Nanobody substitutions and predicted binding to a bacterial protein

The target is a bacterial gamma-butyrobetaine hydroxylase-like N-terminal domain-containing protein.

Target sequence: MEKHIPVEINHVKAQRLVRITWDDGHVGDYPLEHLRGYCPCALCQGHDAALGTKFISVPGVGLQTIAPVGNYAVEFHWQDGHSTGIYSYDYLRSLCPCAACVSEQESE

Starting nanobody, numbered sequentially rather than by an antibody scheme: QVQLQESGGGLVQAGGSLRLSCAASERIDRFNAMGWYRQAPGKEREFVATITNDGKTKYADSVKGRFTISRDNAKNTVYLQMNSLKPEDTAVYYCAAFLWRGSEFESYWGQGTQVTVSS

Predicted structure:
Amino acid sequence: MEKHIPVEINHVKAQRLVRITWDDGHVGDYPLEHLRGYCPCALCQGHDAALGTKFISVPGVGLQTIAPVGNYAVEFHWQDGHSTGIYSYDYLRSLCPCAACVSEQESE
Amino acid sequence: QVQLQESGGGLVQAGGSLRLSCAASERIDRFNAMGWYRQAPGKEREFVATITNDGKTKYADSVKGRFTISRDNAKNTVYLQMNSLKPEDTAVYYCAAFLWRGSEFESYWGQGTQVTVSS
């Protein structure tokens, strides 16, 4: 199983998204509401959501900073004060909202 | 400001070998990853190979088994050994380095070195 490695991570403020370019050349544009809504922390997902990821709508959410967690993940520090989710790079790749990635997930 | 300088490009006949080098102005063990990318005229830049700070490597399918990425931390240099070269490998090869500097994710790119493979 190959690890996904980001080669670029940009907060594109004007478009309200985070752009991640991966080492295989794939580019994911993640709207801020998408990232916040799929926050993996226990508070957002609940104890029993281990297999499924629950989406929580937080319209208009702002992003303060992106901070690394080890070599495998990031935290997003949201302007609503939320920062407890640890987004592994593999999780971020699985969240990619492009049509190809969404289509692959629906086939599973 | 990280400076990356590629060298080792040139003209080679198909089936031949070249070794590219990329010297960094900072310690390369501080980077999360380094890699090689290439761009042929009229095409988009494409991934060739990466190596992480813990030594894991990844290759584009088109170069697997022919190219090897490696590093020498003492010389602050990453290498691309290119064997069994094909005309399709002709491109400008760019070295890249990626790291978190505090809360900023930064990427640095070299100027590129030309590799030309003649049939």

All structures and outcomes here are computed predictions, untested by experiment.

Trial 1. If a nanobody carrying Phe98→Leu and Ser103→Thr were built, would it outbind the starting design?

Result: Probably not; it is predicted to fall short. These CDR3 substitutions remove an aromatic ring and add a methyl group beside a hydroxyl. Neither design is placed reliably on the target, so contacts cannot explain the difference. The starting design remains the template, meaning the best design so far, on which each trial is made.

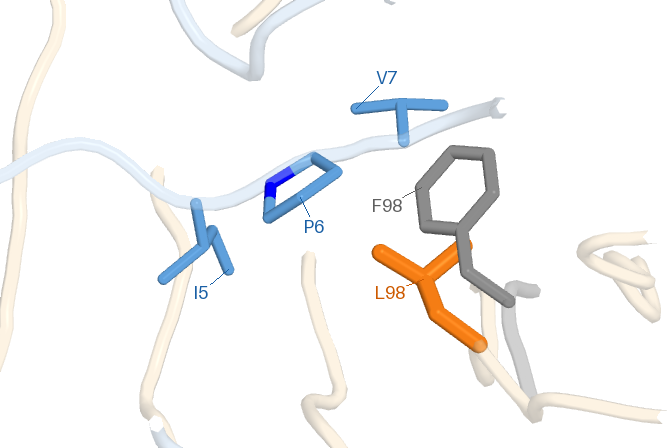
Phe98→Leu is shown with the old side chain gray, the new one orange and target Ile5, Pro6 and Val7 blue. These views use one predicted model apiece and draw its polar contacts as dashes; the text goes by what most predictions agree on, which may be fewer bonds.

Trial 2. If Thr57→Ile, Trp100→Gly and Ser103→Arg are introduced, does binding go down?

Result: Yes, predicted binding drops. CDR2 loses a hydroxyl, while CDR3 gives up its largest aromatic side chain and gains a positive charge. The binding geometry stays uncertain, and no single substitution can be blamed.

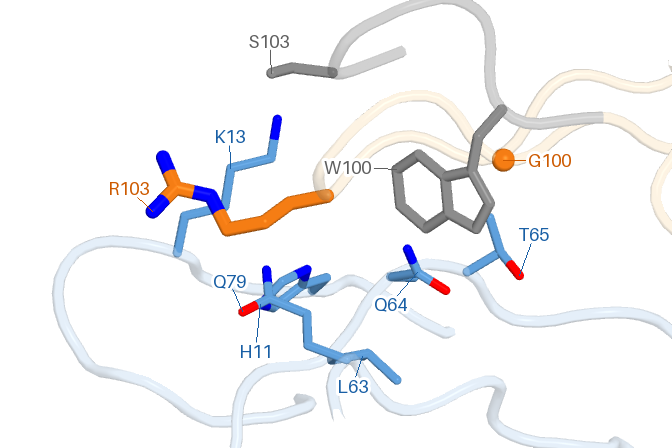
Trp100→Gly and Ser103→Arg appear near target His11, Lys13, Gln64 and Thr65, with the old binder laid onto the new pose.

Trial 3. Up, down or flat: where does binding go after Asp54→Thr, Trp100→Arg and Ser103→Arg?

Result: Down, in the prediction. Removing an acid from CDR2 and adding two arginines to CDR3 makes the loops more positive and less aromatic. There are no dependable contacts to show which change matters.

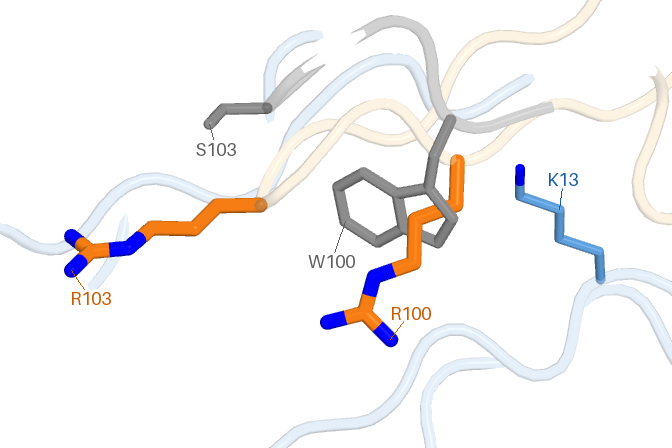
Trp100→Arg and Ser103→Arg appear with target Lys13, the old binder overlaid on the new pose.

Trial 4. What would you expect from Asp54→Gly alone?

Result: Expect weaker binding. Glycine removes a negative charge and gives the CDR2 backbone more freedom. Either might be costly, but neither design is positioned well enough to tell.

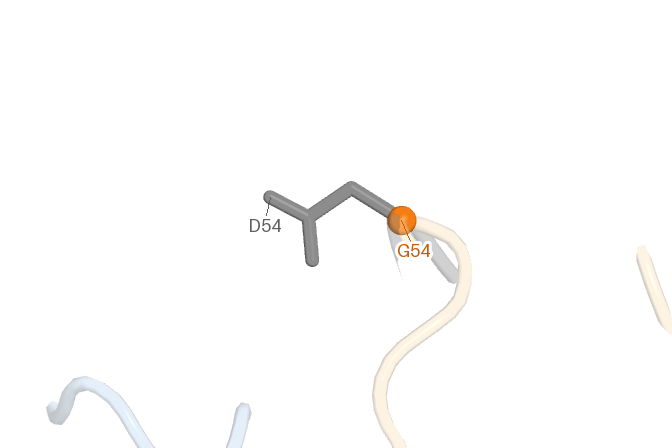
Asp54→Gly is shown with the old binder laid onto the new pose and no target residue close enough to draw.

Trial 5. Is binding enhanced by Gly102→Trp?

Result: No, predicted binding is diminished. A bulky ring in place of glycine could restrict how CDR3 bends, although no reliable contacts support that inference.

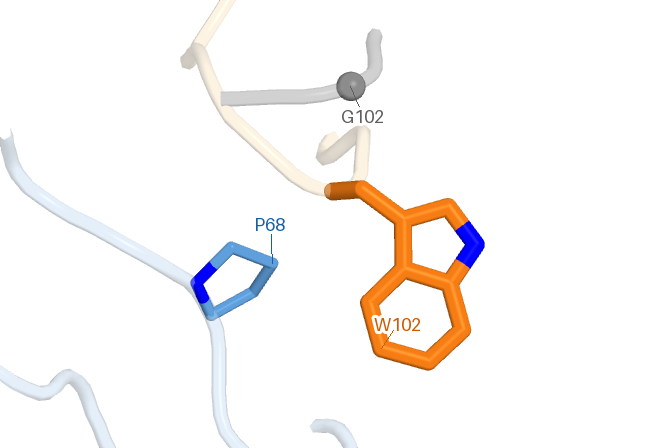
Gly102→Trp is shown with target Pro68.

Trial 6. Is a variant with Thr50→His, Trp100→Tyr and Ser103→Trp worse at binding than the template?

Result: Yes, it is predicted to be worse. Rings replace small hydroxyl side chains in CDR2 and CDR3, and binder position 100 gets a smaller aromatic. The complex remains too uncertain to supply a reason, and the starting design is still the template.

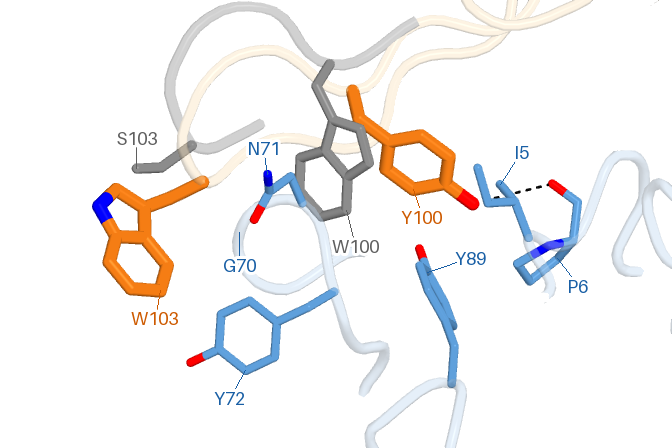
Trp100→Tyr and Ser103→Trp appear near target Ile5, Pro6, Asn71 and Tyr89, with the old binder laid onto the new pose.

Trial 7. If the Phe105→Leu variant were built, would it beat the template at binding?

Result: Most likely, yes. The modelled nanobody now settles into a definite position. In CDR3, Leu105 lies against target Pro6, Val7, Glu8 and Ile9, and its backbone hydrogen-bonds to that of Ile9, as neighbouring strands do. A smaller, nonaromatic side chain plausibly lets the backbones approach where phenylalanine would crowd them. This variant becomes the template.

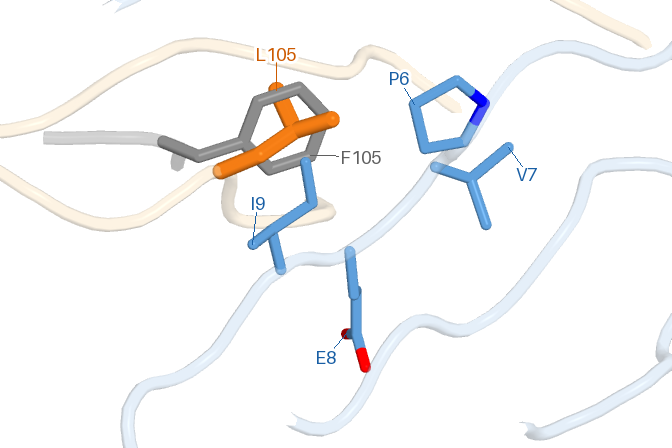
Phe105→Leu is shown with target Pro6, Val7, Glu8 and Ile9.

Trial 8. Does binding go down if Asp54→Phe, Gly102→Arg and Ser103→Thr are introduced?

Result: Yes, predicted binding drops sharply. In the template, Asp54 hydrogen-bonds to target Asn71, Gly102 grazes target Ile66, and Ser103 rests on target Thr65 while bonding to the Ile66 backbone. The variant has no dependable placement. Phenylalanine cannot make aspartate's side-chain bond, and arginine may crowd the loop, but their effects are not separated.

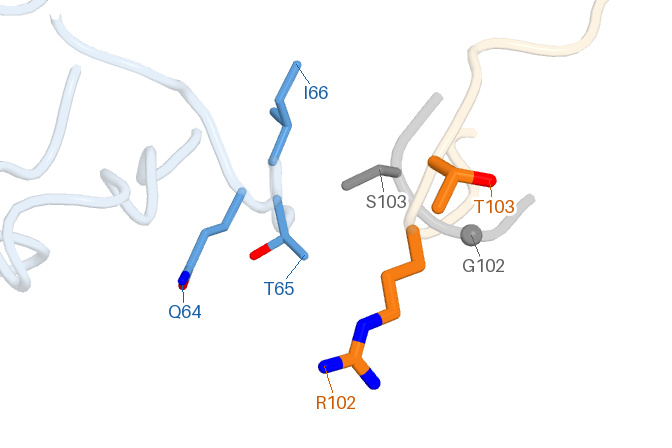
Ser103→Thr and Gly102→Arg appear with target Gln64, Thr65 and Ile66, the variant laid onto the template's pose.

Trial 9. Is binding up, down or flat after Thr50→Lys and Leu105→Phe?

Result: Far down, by prediction. Binder Thr50 lightly contacts target Ile5 and Asp23, and binder Leu105 lines the target from Pro6 to Ile9. After the substitutions, that arrangement is no longer clear. Restoring phenylalanine undoes the gain of trial 7 and may be explanation enough, leaving the lysine's effect unknown.

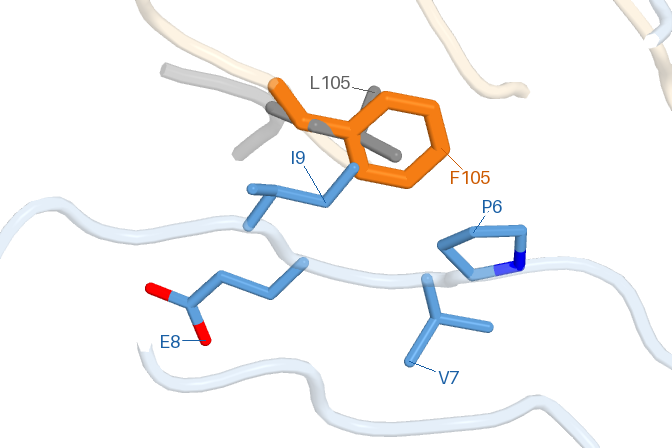
Leu105→Phe is shown beside target Pro6 through Ile9.

Trial 10. What would you expect if Ala33→Glu, Ser103→Ala and Ser107→Thr were applied?

Result: Expect much weaker binding. In the template, Ala33 of CDR1 brushes target Ile5, Ser103 bonds to the backbone of target Ile66, and Ser107 touches and hydrogen-bonds to target Glu8. The variant cannot be placed with confidence. A charge beside isoleucine, a missing hydroxyl or extra branching near Glu8 could each contribute.

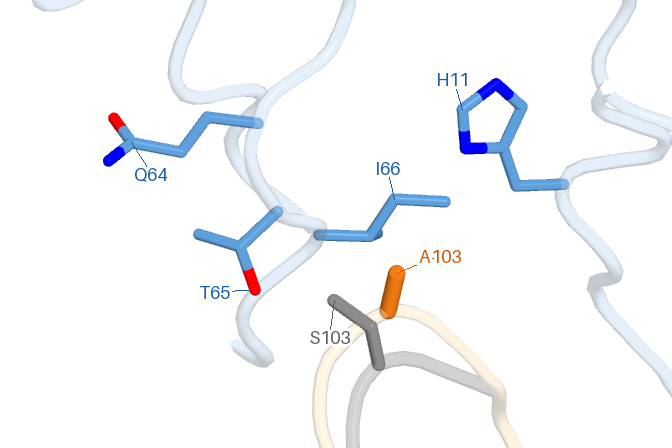
Ser103→Ala is shown with target His11, Gln64, Thr65 and Ile66.

Trial 11. Do Asn53→Ile and Ser107→Phe enhance binding?

Result: No, predicted binding is greatly diminished. Binder Asn53 only skims target Asn71, whereas binder Ser107 hydrogen-bonds to target Glu8. Both replacements offer hydrophobic groups to polar partners, which may be why no convincing complex emerges. The template from trial 7 stays.

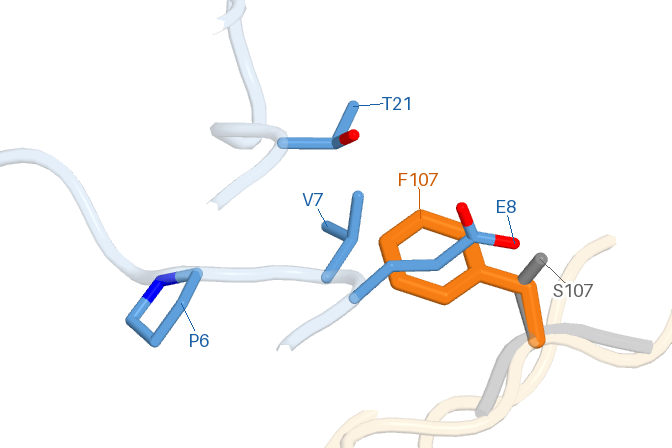
Ser107→Phe appears with target Pro6, Val7, Glu8 and Thr21, the variant overlaid on the template's pose.

Trial 12. Is a variant with Thr52→Ala and Ser103→Glu worse at binding than the template?

Result: No, it is predicted to be better. Binder Thr52 has only glancing contact with target Ile5 and Asn71, while Ala52 sits against target Lys3. Binder Glu103 gives up serine's bond to the target Ile66 backbone and just brushes Thr65, Ile66 and Ala67.

Elsewhere, binder Thr50 gains a hydrogen bond to target Asp23, and binder Asp54 a salt bridge to target Lys3. Against that, binder Lys58 nears the like charge of target Arg93, binder Trp100 leaves target Ile66, and binder Glu104 loses its packing against target Asn10 and its bond to the His11 backbone. The smaller alanine may let CDR2 settle closer at some cost to CDR3, but neither substitution is tested alone. Both are carried forward.

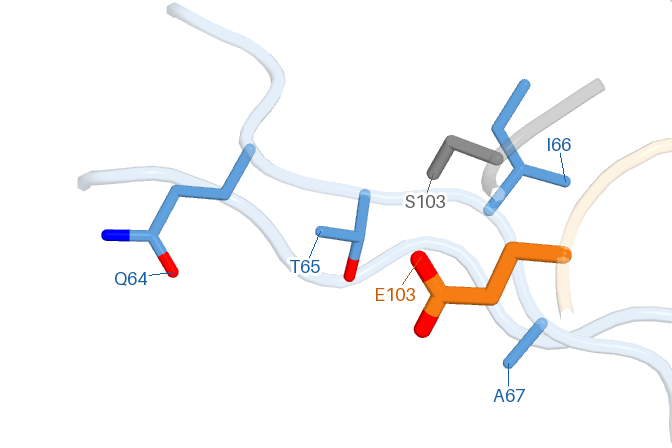
Ser103→Glu is shown with target Gln64 through Ala67.

Trial 13. Would a variant built with Trp100→Leu and Ser107→Lys outbind the template?

Result: Probably not; it is predicted to fall far short. Binder Trp100 covers target Ile9, Pro68 and Val74 and hydrogen-bonds to Tyr89, while binder Ser107 bonds to the backbone of target Val7. The variant's position is unresolved. Leucine would probably cover less of that hydrophobic patch, and lysine may be too long for serine's place.

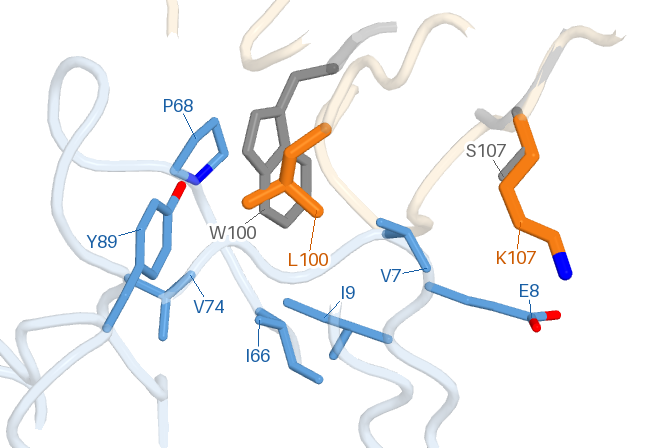
Trp100→Leu and Ser107→Lys appear with target Val7, Ile9, Pro68, Val74 and Tyr89, the variant laid onto the template's pose.

Trial 14. If Lys58→Tyr and Tyr59→Asn are introduced, does binding go down?

Result: Yes, computed binding drops steeply. In CDR2, Lys58 lies against target Glu2 and Asp23, forms a salt bridge with Asp23 and hydrogen-bonds to the Lys3 backbone. Binder Tyr59 merely grazes Glu2. The variant lacks a settled position, and losing the positive charge beside these acidic loops is the likelier cause.

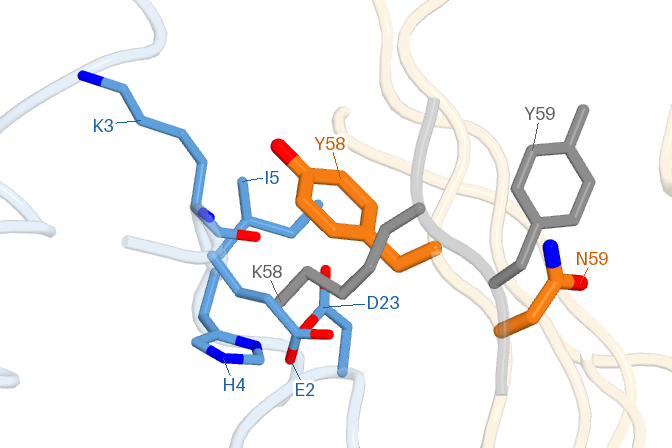
Lys58→Tyr and Tyr59→Asn are shown with target Glu2 through Ile5 and Asp23.

Trial 15. Up, down or flat: what happens to binding after Leu105→Pro?

Result: Far down, in the prediction. Binder Leu105 rests along target Pro6 through Ile9, and with proline no reliable complex is found. Proline has no backbone NH and constrains the chain, so it probably suits neither this packing nor the strand-like pairing seen in trial 7. The template keeps leucine.

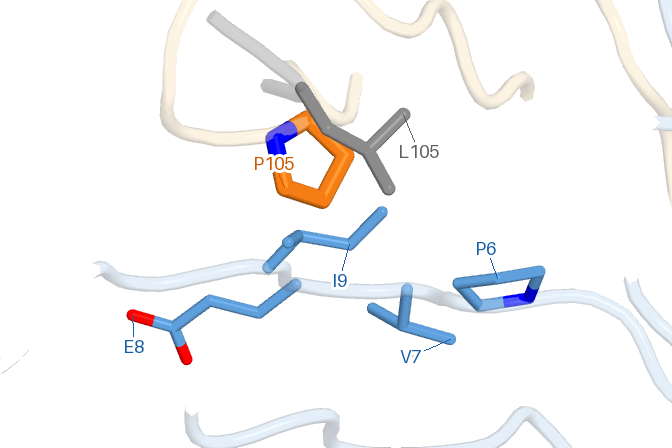
Leu105→Pro is shown with target Pro6, Val7, Glu8 and Ile9.

Trial 16. What would you expect from Lys56→Arg and Phe98→His?

Result: Expect stronger binding, probably. Binder Lys56 has no consistent target contact, while Arg56 just reaches target Lys3 and Ile5. Binder His98 rests on target Val7 as phenylalanine does, but with a smaller, more polar ring.

Elsewhere, the nanobody's framework Phe47 gains packing against target Gly25, its Lys58 gains a hydrogen bond to target His4, and its Thr50 shifts its bond to the backbone of target Asp23. Binder Tyr37 loses its bond to that backbone, and binder Ala52 its packing against Lys3. The benefit may come from this overall reseating and cannot be assigned to either substitution. Both enter the template.

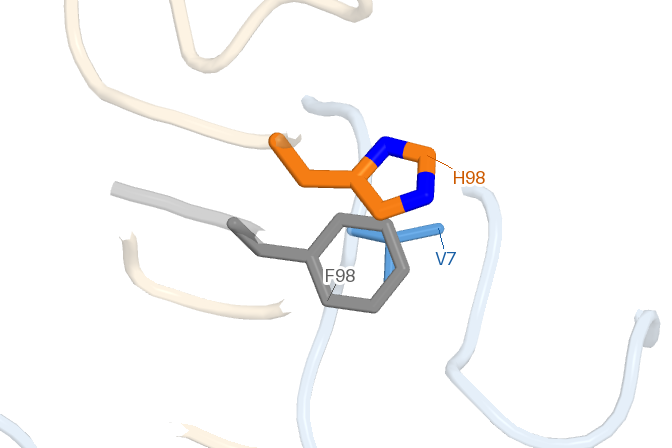
Phe98→His is shown with target Val7.

Trial 17. Is binding enhanced by Asn32→Val, Glu103→Ser and Leu105→Val?

Result: Yes, predicted binding is enhanced. In CDR1, Val32 brushes target Pro6 as well as the Ile5 that asparagine reaches. Binder Ser103 trades glutamate's packing against target Thr65 for a restored bond to the Ile66 backbone. Binder Val105 no longer lies against Pro6 but keeps target Val7, Glu8 and Ile9, including the backbone bond to Ile9. Next to it, binder Glu104 gains packing against Ile9 and loses a hydrogen bond to target Asn10. Valine's preference for extended strands may help, though it is not tested alone. All three substitutions are kept.

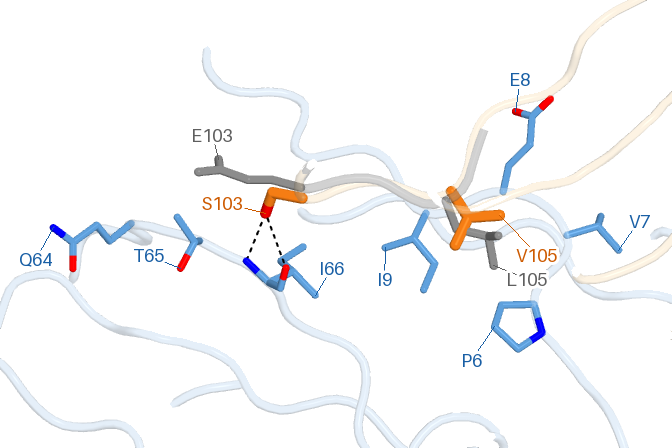
Leu105→Val and Glu103→Ser are shown with target Pro6 through Ile9 and Gln64 through Ile66.

Trial 18. Does introducing Arg56→Lys and Lys58→Tyr lower binding?

Result: Yes, predicted binding falls a long way. In the template, Arg56 leans on target Lys3, while Lys58 forms salt bridges with target Glu2 and Asp23 and hydrogen-bonds to His4 and the Lys3 backbone. The variant has no trustworthy placement. Earlier templates form a clear modelled complex with Lys56, and trial 14 also includes Tyr58, so suspicion falls mainly on losing Lys58.

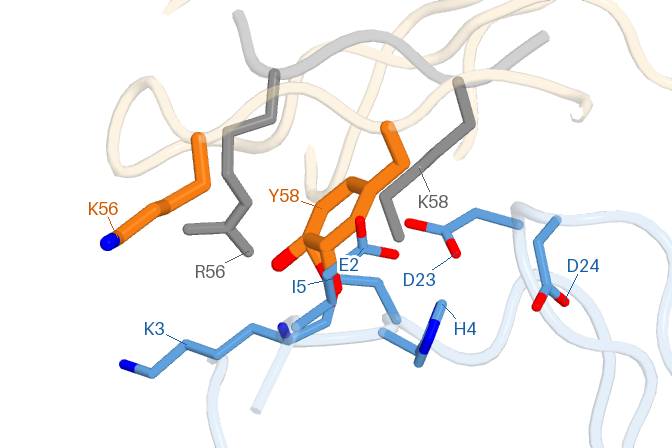
Lys58→Tyr and Arg56→Lys are shown with target Glu2 through Ile5, Asp23 and Asp24.

Trial 19. Is a variant with Trp100→Tyr and Glu104→Arg worse at binding than the template?

Result: Yes, it is predicted to be far worse. Binder Trp100 nestles among target Ile9, Ile66, Pro68 and Val74. Binder Glu104 lies against target Ile9 and Asn10 and hydrogen-bonds to the His11 backbone. The variant's geometry is uncertain, but tyrosine may underfill the patch, and arginine reverses the charge and cannot accept hydrogen bonds as glutamate's side chain does. Neither substitution is kept.

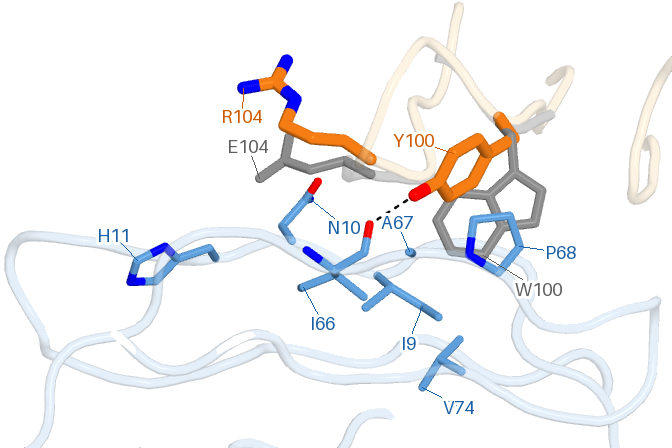
Trp100→Tyr and Glu104→Arg are shown with target Ile9, Asn10, His11, Ile66, Pro68 and Val74.

The best design overall is that of trial 17, with a confidently modelled interface and far better predicted binding than the start. Its net substitutions are Asn32→Val, Thr52→Ala, Lys56→Arg, Phe98→His and Phe105→Val.

Final sequence: QVQLQESGGGLVQAGGSLRLSCAASERIDRFVAMGWYRQAPGKEREFVATIANDGRTKYADSVKGRFTISRDNAKNTVYLQMNSLKPEDTAVYYCAAHLWRGSEVESYWGQGTQVTVSS

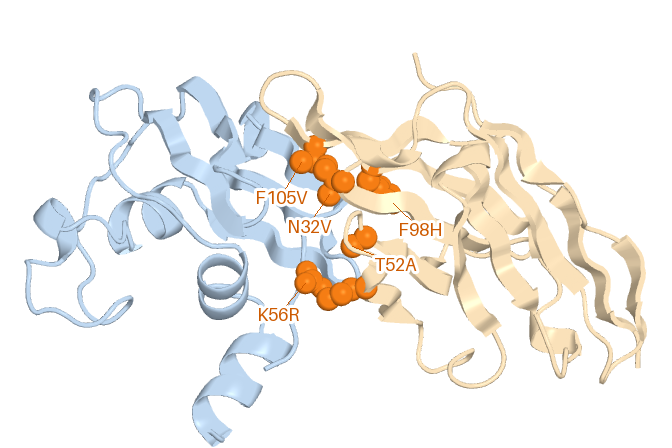
The whole final complex is shown with the target pale blue, the binder pale orange and side chains that differ from the start as orange spheres.

The predictions favor a binder whose CDR3 pairs with the target strand from Val7 to Ile9. The clearest evidence is at binder position 105, where leucine beats both phenylalanine and proline in single substitutions, and valine serves in the best design. Around it, they favor a large aromatic Trp100 on the target's Ile9, Ile66, Pro68 and Val74 patch, and polar binder residues that hydrogen-bond to the target: His98 to the Val7 backbone, Glu104 to the His11 backbone and a small Ser107 to Glu8. Binder Ser103 bonds to the Ile66 backbone, although glutamate is also accommodated at that position.

In CDR2, the predictions favor a positive Lys58 between target Glu2 and Asp23, supported by Thr50 at the target's Asp23 backbone, a small Ala52 against its Ile5 and Arg56 against its Lys3. Framework Phe47 covers the target loop from Asp23 to Gly25. The predictions disfavor phenylalanine or proline at binder position 105 and, less certainly because those substitutions come in groups, replacing Trp100, removing the charge at 58, reversing it at 104 or enlarging Ser107.